# Shaping a nanobody against an IclR family regulator

The target was an IclR family transcriptional regulator from Hyphomicrobiales, and its sequence may represent one domain of the protein. The site combined short stretches of strand with surrounding loops, offering both exposed backbone and nonpolar side chains.

Target sequence: MSSIKRAIQVLDLLARKGGLGVRAVAQQLALPVGSVHRLLIDLADEGVVERNAEGGWQLSYRLLAITDLQLDGVAFPRLARPFCESIAEKTRETVNVNVLSGEGCVCIDKVRGNEGMQLDWRIGSRGPLYCGGSAKAILAFLGEADQQRVLEQPMTTFTRYTITDPTELRAELARIRKRGYSIDNQEVVVGVFCVGVPIVDRLGRPVGAMSISGPAPKAPGAAIQPQVDLLNEAASTVSKRLGYGGQWPPQQAGERALATSTT

Starting nanobody (VHH): QVQLVESGGGVVQPGRSLRLSCAASGFTVSSAYMGWYRQAPGKQRELVASINSDSSNTYYADSVKGRFTISRDNSKNTMYLQMNSLKPEDTAVYYCAKLDFSTTKFLSLVWGQGTQVTVSS

Predicted complex (target, then binder):
């Protein structure tokens, strides 16, 4: 295993559980103590890890500086943050911001409301586009070629509710485009329900999504519409600030323009 | 490194009980979404039971509801499936799984190797 791979393992461990001594890190990663010690010293020399008052190793704030510079290059999460805070306060639920990255999505911001569920979906979590509230909201508005590429990939069945049939998923994406929001009804975690909306750039292309997650509701419909309204207001406003001047919900621009005149 | 090791399978007569164990390492079972799946010969793998990270939500497939119980023991970092009133239809390889919210790869399930349960007279 390369020293870069080992260093990343150390960083991942310390992110989950800081304040560890060298022997504890070595034990948990199944690495030689001497190797771990050298890695920690090298990472400390670069300012990435540090010792706390008890002498345990933890991440420093240098990684925050790096991620903050990265976020300067992605405008919409910063624009979305005040809306996430307002929605989390009003709904008491967790609001997520996910960005399209490669052929998947990445959680870039998360605001937990007072009654929000504690979920493992966190900043830096990555997921496929075919399931999840944010993911399906992005996928539904991507161009047809991008949708087809996702539908051709192997799809994991996480729960009995996960949609893995390509024909059924295409029908779901069409429903999402028509109504303007996605529903993840226990498709990833049984008992968890999410609603998502796309964020689009000036050309109407999805660059991410906002979503609300919480316990699966007993009475669908009425409970969801206030959340949908809040999300659509926020997402349309953020998209407008990115230069989008079209209608809300957005159209799948390539669908009708490439295949017909109505897309 | 996340690892899941199932145990407790075997051959039993109908109406008997078995307790499956899933020993976990590389994460804490009390904070994870986990489940038991099974795969009978010639069938697709199906979710049998699951437990959410907040422990207040469990799920059971209709075919096992009232007979199977999923639980966790935090001191042993182990998930269990108590299987009572076993039927021949419960014959399958049983897998434990953990939902992995990795930052380095896509959201996925981490599987154990499986343990065979055979219910026959």

Residues are numbered sequentially along each chain, without an antibody numbering scheme. All structures and effects on binding were computed from predicted models of the interface, and none was measured.

In the starting model, the binder's CDR3 lay along the target strand from Gly124 to Gly127 and reached the loops bearing Trp121, Phe158 and Val188. CDR1 and CDR2 met target Val189 and Val190, respectively. Each candidate was made from the template, the best design up to that point.

## CDR3 and CDR2 at the target surface

The first candidate, L107F in CDR3, scored above the starting design. Leucine had packed against target Phe158 and Val188 while its backbone hydrogen-bonded to that of Arg126. Phenylalanine kept these contacts and also reached Trp121, Gly127, Pro128 and Cys131, suggesting that the ring filled a largely nonpolar pocket more completely. This candidate became the template.

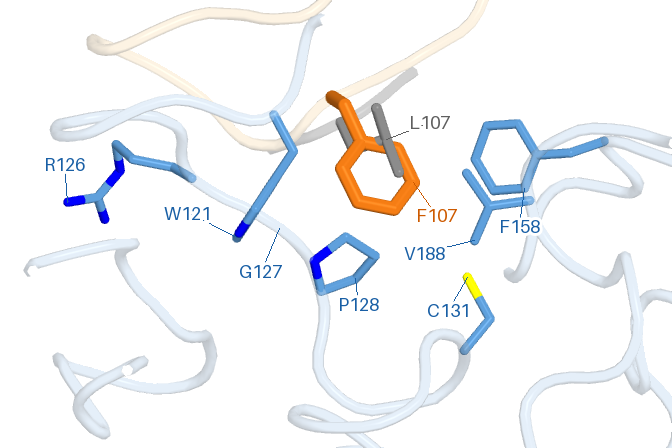
L107F among target Trp121, Pro128, Cys131, Phe158 and Val188, with the old side chain gray, the new one orange and target residues blue. Each close-up shows one of several predicted models, with close polar atoms joined by dashes; the description keeps to bonds found in a majority of the models.

With N52L in CDR2, the modelled interface improved. Asparagine had only grazed target Val189 and Val190, whereas leucine rested against Met117. Exchanging a little-used polar amide for a hydrocarbon of similar size probably suited these nonpolar neighbors. The change was carried forward alongside Phe107.

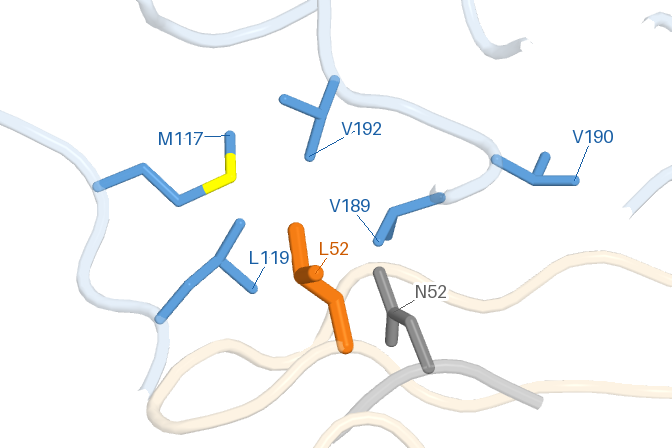
N52L near target Met117, Leu119, Val189 and Val190.

## CDR3 along the target strand

F106Y scored about level with the template. Both rings lay against target Gly104, Arg126, Gly127 and Pro128, and tyrosine added a hydrogen bond to the Gly104 backbone. That bond may only have repaid the cost of taking the hydroxyl away from water. The template kept Phe106.

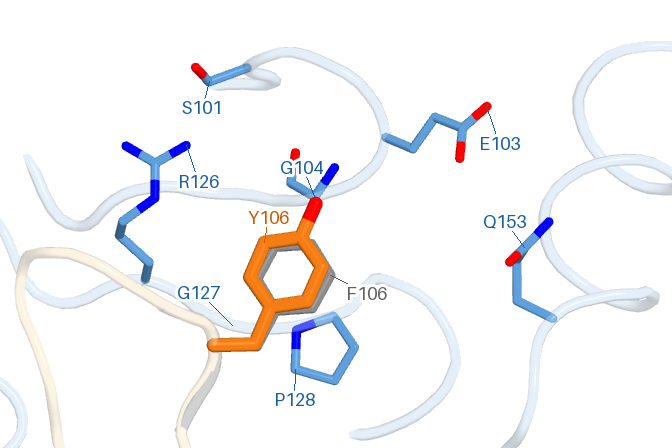
F106Y beside target Gly104, Arg126, Gly127 and Pro128.

F106G, at the same position, scored far below the template. Glycine has no side chain, and the ring's broad contact shrank to a faint touch on target Arg126 and Gly127. Elsewhere, binder Leu109 left target Phe158, binder Tyr33 met target Val190, and target Asp120 gained a salt bridge with binder Lys98 but also a nearby like charge in binder Asp100. Lost packing and a more flexible loop were the likely causes, and the change was dropped.

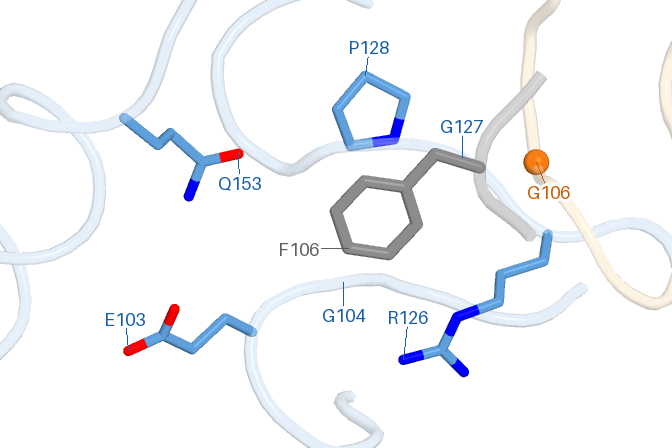
F106G with target Gly104, Arg126, Gly127 and Pro128.

The modelled interface deteriorated sharply with F107P. Proline still touched target Gly127, Pro128 and Phe158, but no longer Trp121, Cys131 or Val188. The backbone hydrogen bond with Arg126 also disappeared, consistent with proline's restricted geometry and lack of an amide hydrogen. Both losses probably mattered, and the binder kept Phe107.

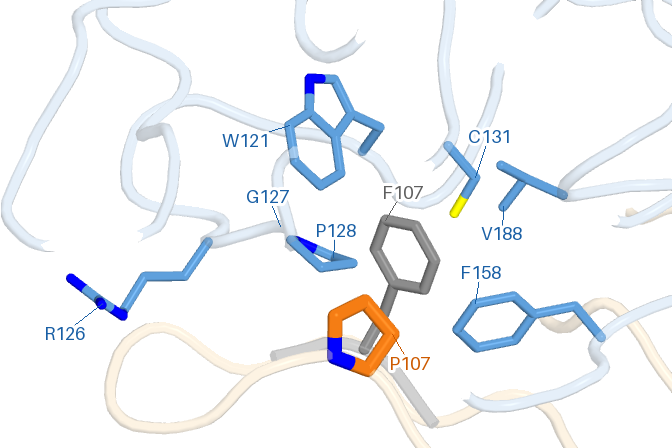
F107P among target Trp121, Arg126, Pro128, Cys131 and Phe158.

S102M was expected to hurt binding. Serine had paired its backbone with that of target Arg126. Methionine instead made a backbone hydrogen bond to target Arg16 and lay against Arg122, Gly124 and Ser125. Arg16 also formed a salt bridge with binder Asp100 and approached the like charge of binder Lys98, while binder Thr103 lost its contact with target Gly124. The new contacts apparently did not make up for the disturbed strand pairing, so Ser102 stayed.

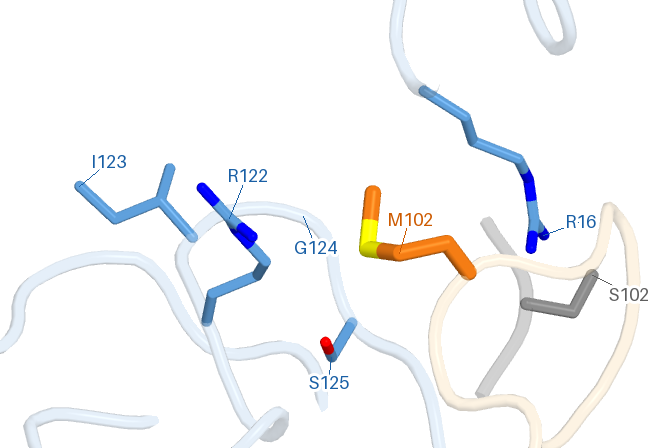
S102M near target Arg16, Arg122, Gly124 and Ser125.

## The target's loops and the strand between them

L99I, near the base of CDR3, scored below the template. Leucine had rested on target Phe158, while isoleucine contacted Val188 instead. Binder Leu47 and Phe101 also picked up contacts with target Val190 and Val188, respectively. Since leucine and isoleucine are isomers, shape was the likely issue: branching nearer the backbone seemed less suited to meeting Phe158. Leu99 was retained.

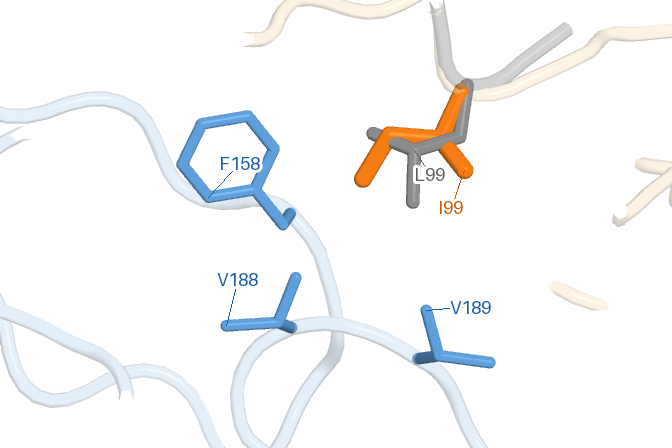
L99I beside target Phe158, Val188 and Val189.

S31R in CDR1 made no appreciable difference to the modelled interface. Serine had scarcely reached target Asp120, and arginine did no more despite its length and opposite charge. No salt bridge formed, which suggested a position too peripheral to contribute. The template was unchanged.

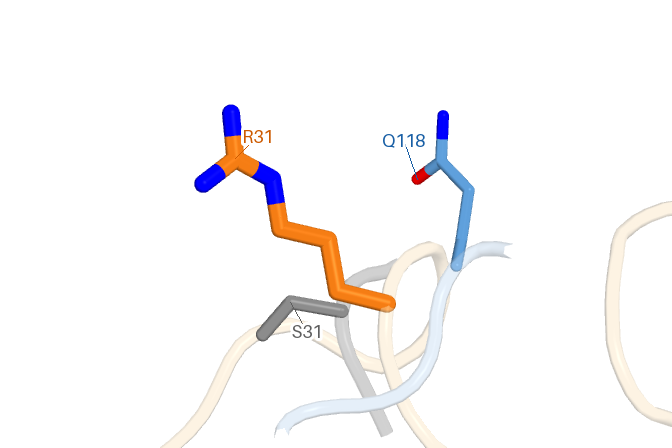
S31R shown with target Gln118.

The CDR3 candidate F101T scored far below the template. Phenylalanine had lain against target Asp120 and Trp121, but the threonine variant could not be placed reliably on the target, so its contacts could not be interpreted. A short, polar side chain plausibly failed to replace an important aromatic anchor. The change was discarded.

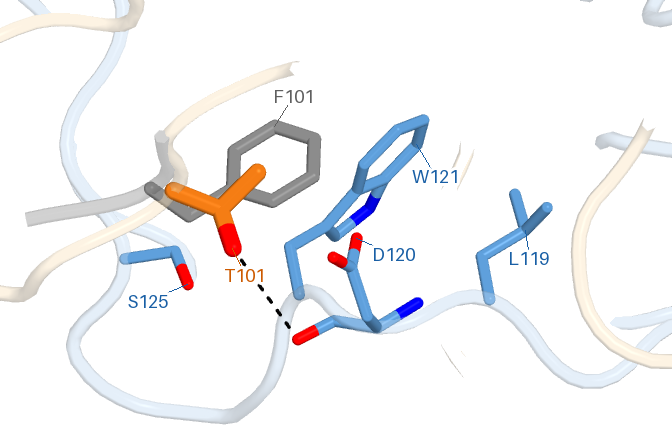
F101T with target Leu119, Asp120, Trp121 and Ser125.

With F107W, the modelled interface deteriorated. Tryptophan preserved the backbone pairing with target Arg126 and added hydrogen bonds to Ser125 and the Arg126 backbone. It still contacted Gly127, Pro128, Phe158 and Val188, but lost Trp121 and Cys131. The larger ring probably sat differently in the pocket, at a cost the extra bonds did not cover. Phe107 remained in the template.

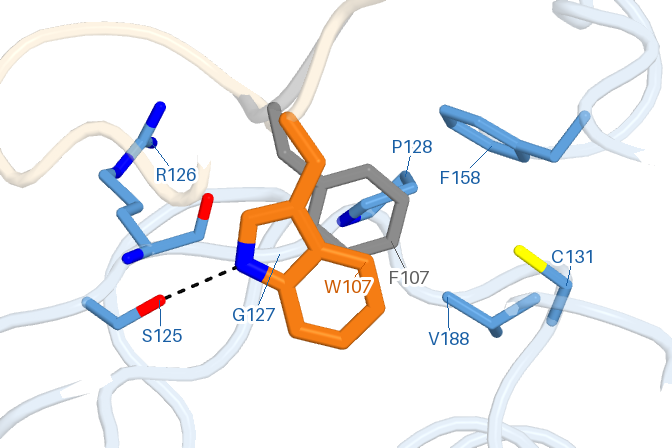
F107W among target Ser125, Arg126, Cys131, Phe158 and Val188.

F101M scored below the template. Methionine contacted target Asp120 and Trp121 just as phenylalanine had, so the contact partners alone did not explain the result. A flexible nonpolar chain may have been a partial substitute for a flat, rigid ring, which would fit a smaller setback than with threonine. The binder kept Phe101.

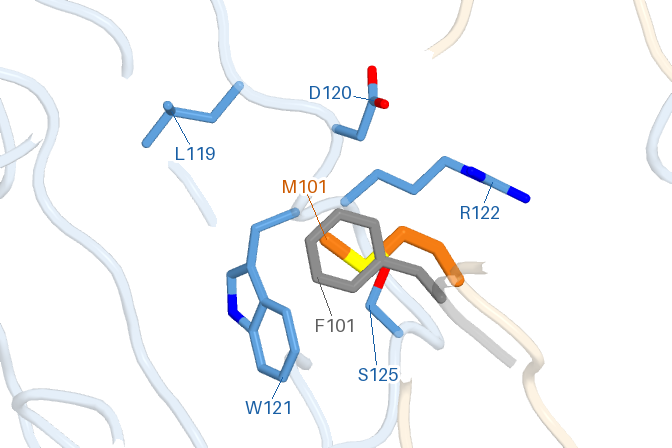
F101M beside target Leu119, Asp120, Trp121 and Arg122.

L109T, late in CDR3, was expected neither to help nor to hurt. Leucine had leaned on target Phe158, which threonine only brushed, and the hydrogen bond from binder framework Tyr37 to the Phe158 backbone was lost. These contacts appeared dispensable in this setting, but without a gain the template retained Leu109.

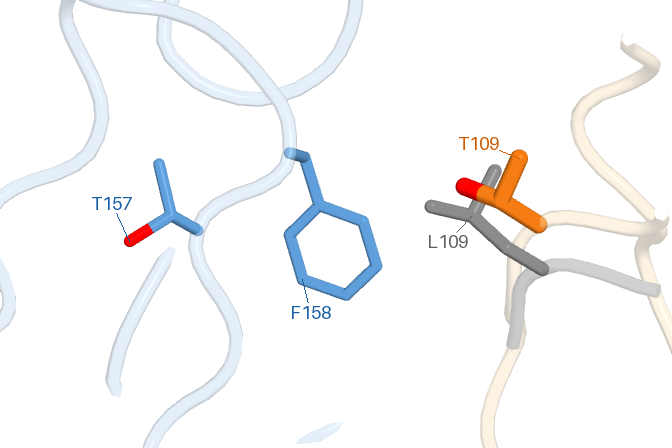
L109T next to target Thr157 and Phe158.

The modelled interface deteriorated with T103I in CDR3. Both side chains rested on target Gly124, and binder Leu47 gained a contact with target Val190, so the contacts offered no clear explanation. Threonine's hydroxyl or smaller size may have suited this part of the loop. The change was not kept.

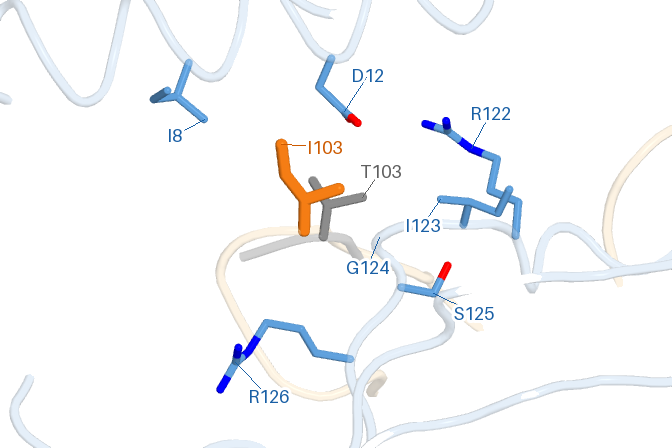
T103I near target Asp12, Gly124, Ser125 and Arg126.

## The CDR2 rim and the CDR3 core

D54Y in CDR2 was expected to help binding. Aspartate and tyrosine both lay against target Gln118, so no new partner accounted for the gain. The ring may have covered the glutamine more fully, or removing a negative charge may have suited a target loop that also carried Asp120. This candidate became the template, with Tyr54 joining Leu52 and Phe107.

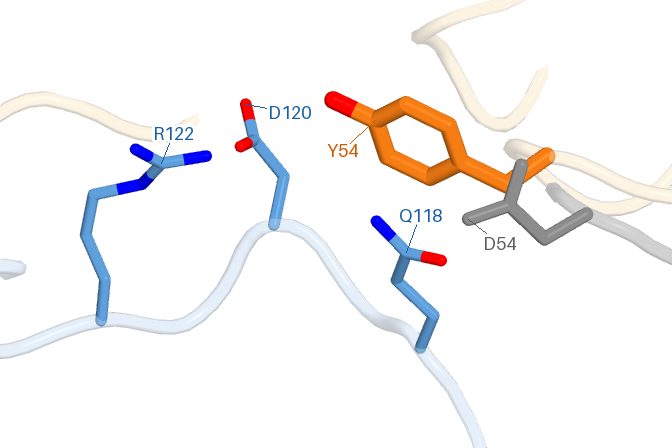
D54Y with target Gln118, Asp120 and Arg122.

F106I scored below this new template. Isoleucine held on to target Gly127 and Pro128 but gave up Gly104 and Arg126. Binder Phe107 also lost target Cys131, and binder Tyr33 lost a hydrogen bond that the template made to the target's Val190 backbone. Together with the tyrosine and glycine results, this suggested that position 106 needed the breadth of an aromatic ring. Phe106 stayed.

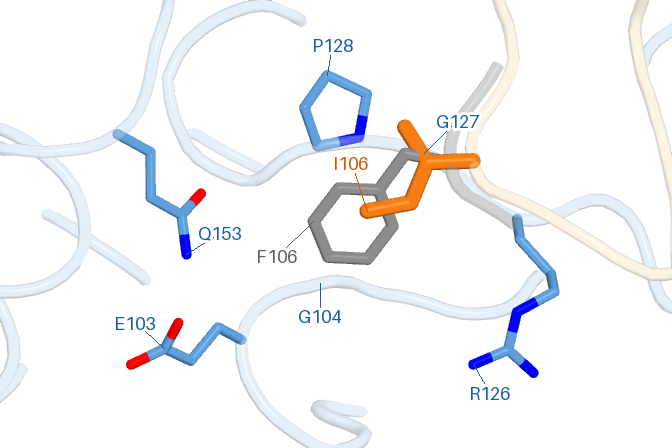
F106I beside target Gly104, Arg126, Gly127 and Pro128.

F107L restored the starting residue, and the modelled interface deteriorated. Leucine kept the backbone bond with target Arg126 and this time reached Trp121, Gly127 and Pro128 as well as Phe158, but it missed Cys131 and Val188. In either background it seemed able to fill only part of the pocket spanned by phenylalanine, which was retained.

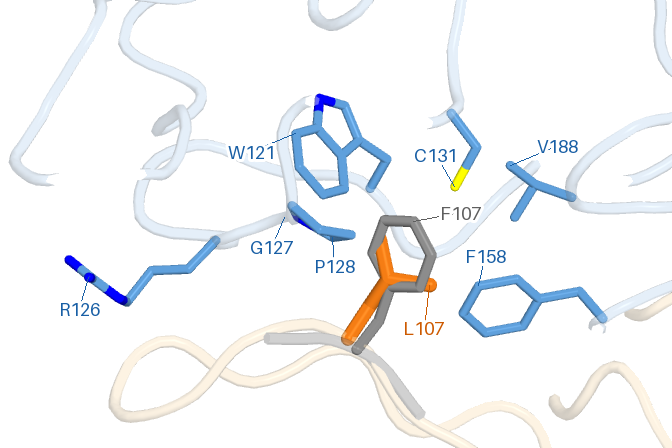
F107L among target Trp121, Pro128, Cys131, Phe158 and Val188.

T103I, repeated on the template carrying Tyr54, scored below that template too. Isoleucine preserved threonine's contact with target Gly124 and additionally touched Asp12. Hydrocarbon beside a carboxylate is a poor match, but that contact was absent from the earlier candidate and could not explain both results. A preference for the smaller, polar residue remained the simpler inference, and Thr103 was kept.

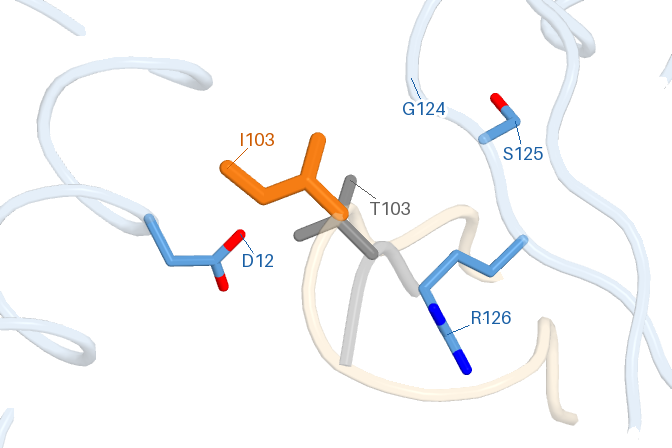
T103I with target Asp12, Gly124, Ser125 and Arg126.

## The interface as a whole

The best design combined N52L/D54Y/L107F. It scored far above the starting nanobody, and its interface was predicted with confidence.

Final sequence: QVQLVESGGGVVQPGRSLRLSCAASGFTVSSAYMGWYRQAPGKQRELVASILSYSSNTYYADSVKGRFTISRDNSKNTMYLQMNSLKPEDTAVYYCAKLDFSTTKFFSLVWGQGTQVTVSS

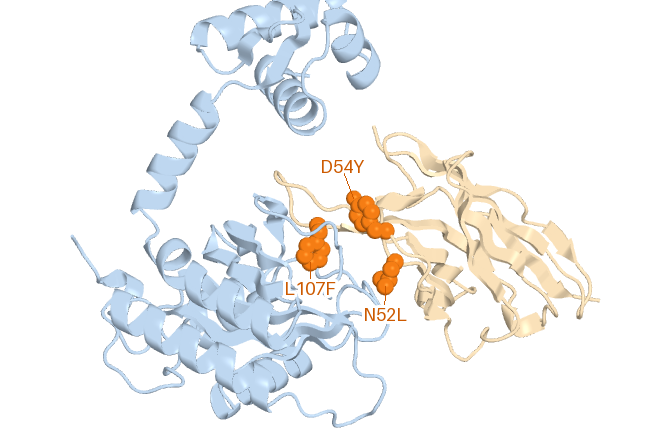
The final complex, with the target pale blue, the binder pale orange and the side chains changed by N52L/D54Y/L107F as orange spheres.

The predictions favored a binder whose CDR3 paired with the target's Arg126 backbone through Ser102 and Phe107, and surrounded that pairing with aromatic rings. At binder position 107, phenylalanine fitted the pocket lined by target Trp121, Pro128, Cys131, Phe158 and Val188 better than leucine, tryptophan or proline. Position 106 accepted phenylalanine or tyrosine over target Gly104 and Arg126 to Pro128, while position 101 preferred phenylalanine against target Asp120 and Trp121.

Around this core, the models favored leucine at binder position 99 against target Phe158, and threonine at 103 against target Gly124. In CDR2 they preferred tyrosine at 54 beside target Gln118 and leucine at 52, although Leu52 was not among the main contacts of the final model. Binder positions 31 and 109 tolerated the changes tried.

The changes to avoid, by these predictions, were those that removed a CDR3 ring, especially in favor of glycine, proline or threonine, and those that disturbed the backbone pairing. Extra hydrogen bonds or salt bridges did not rescue candidates that had given up that fit.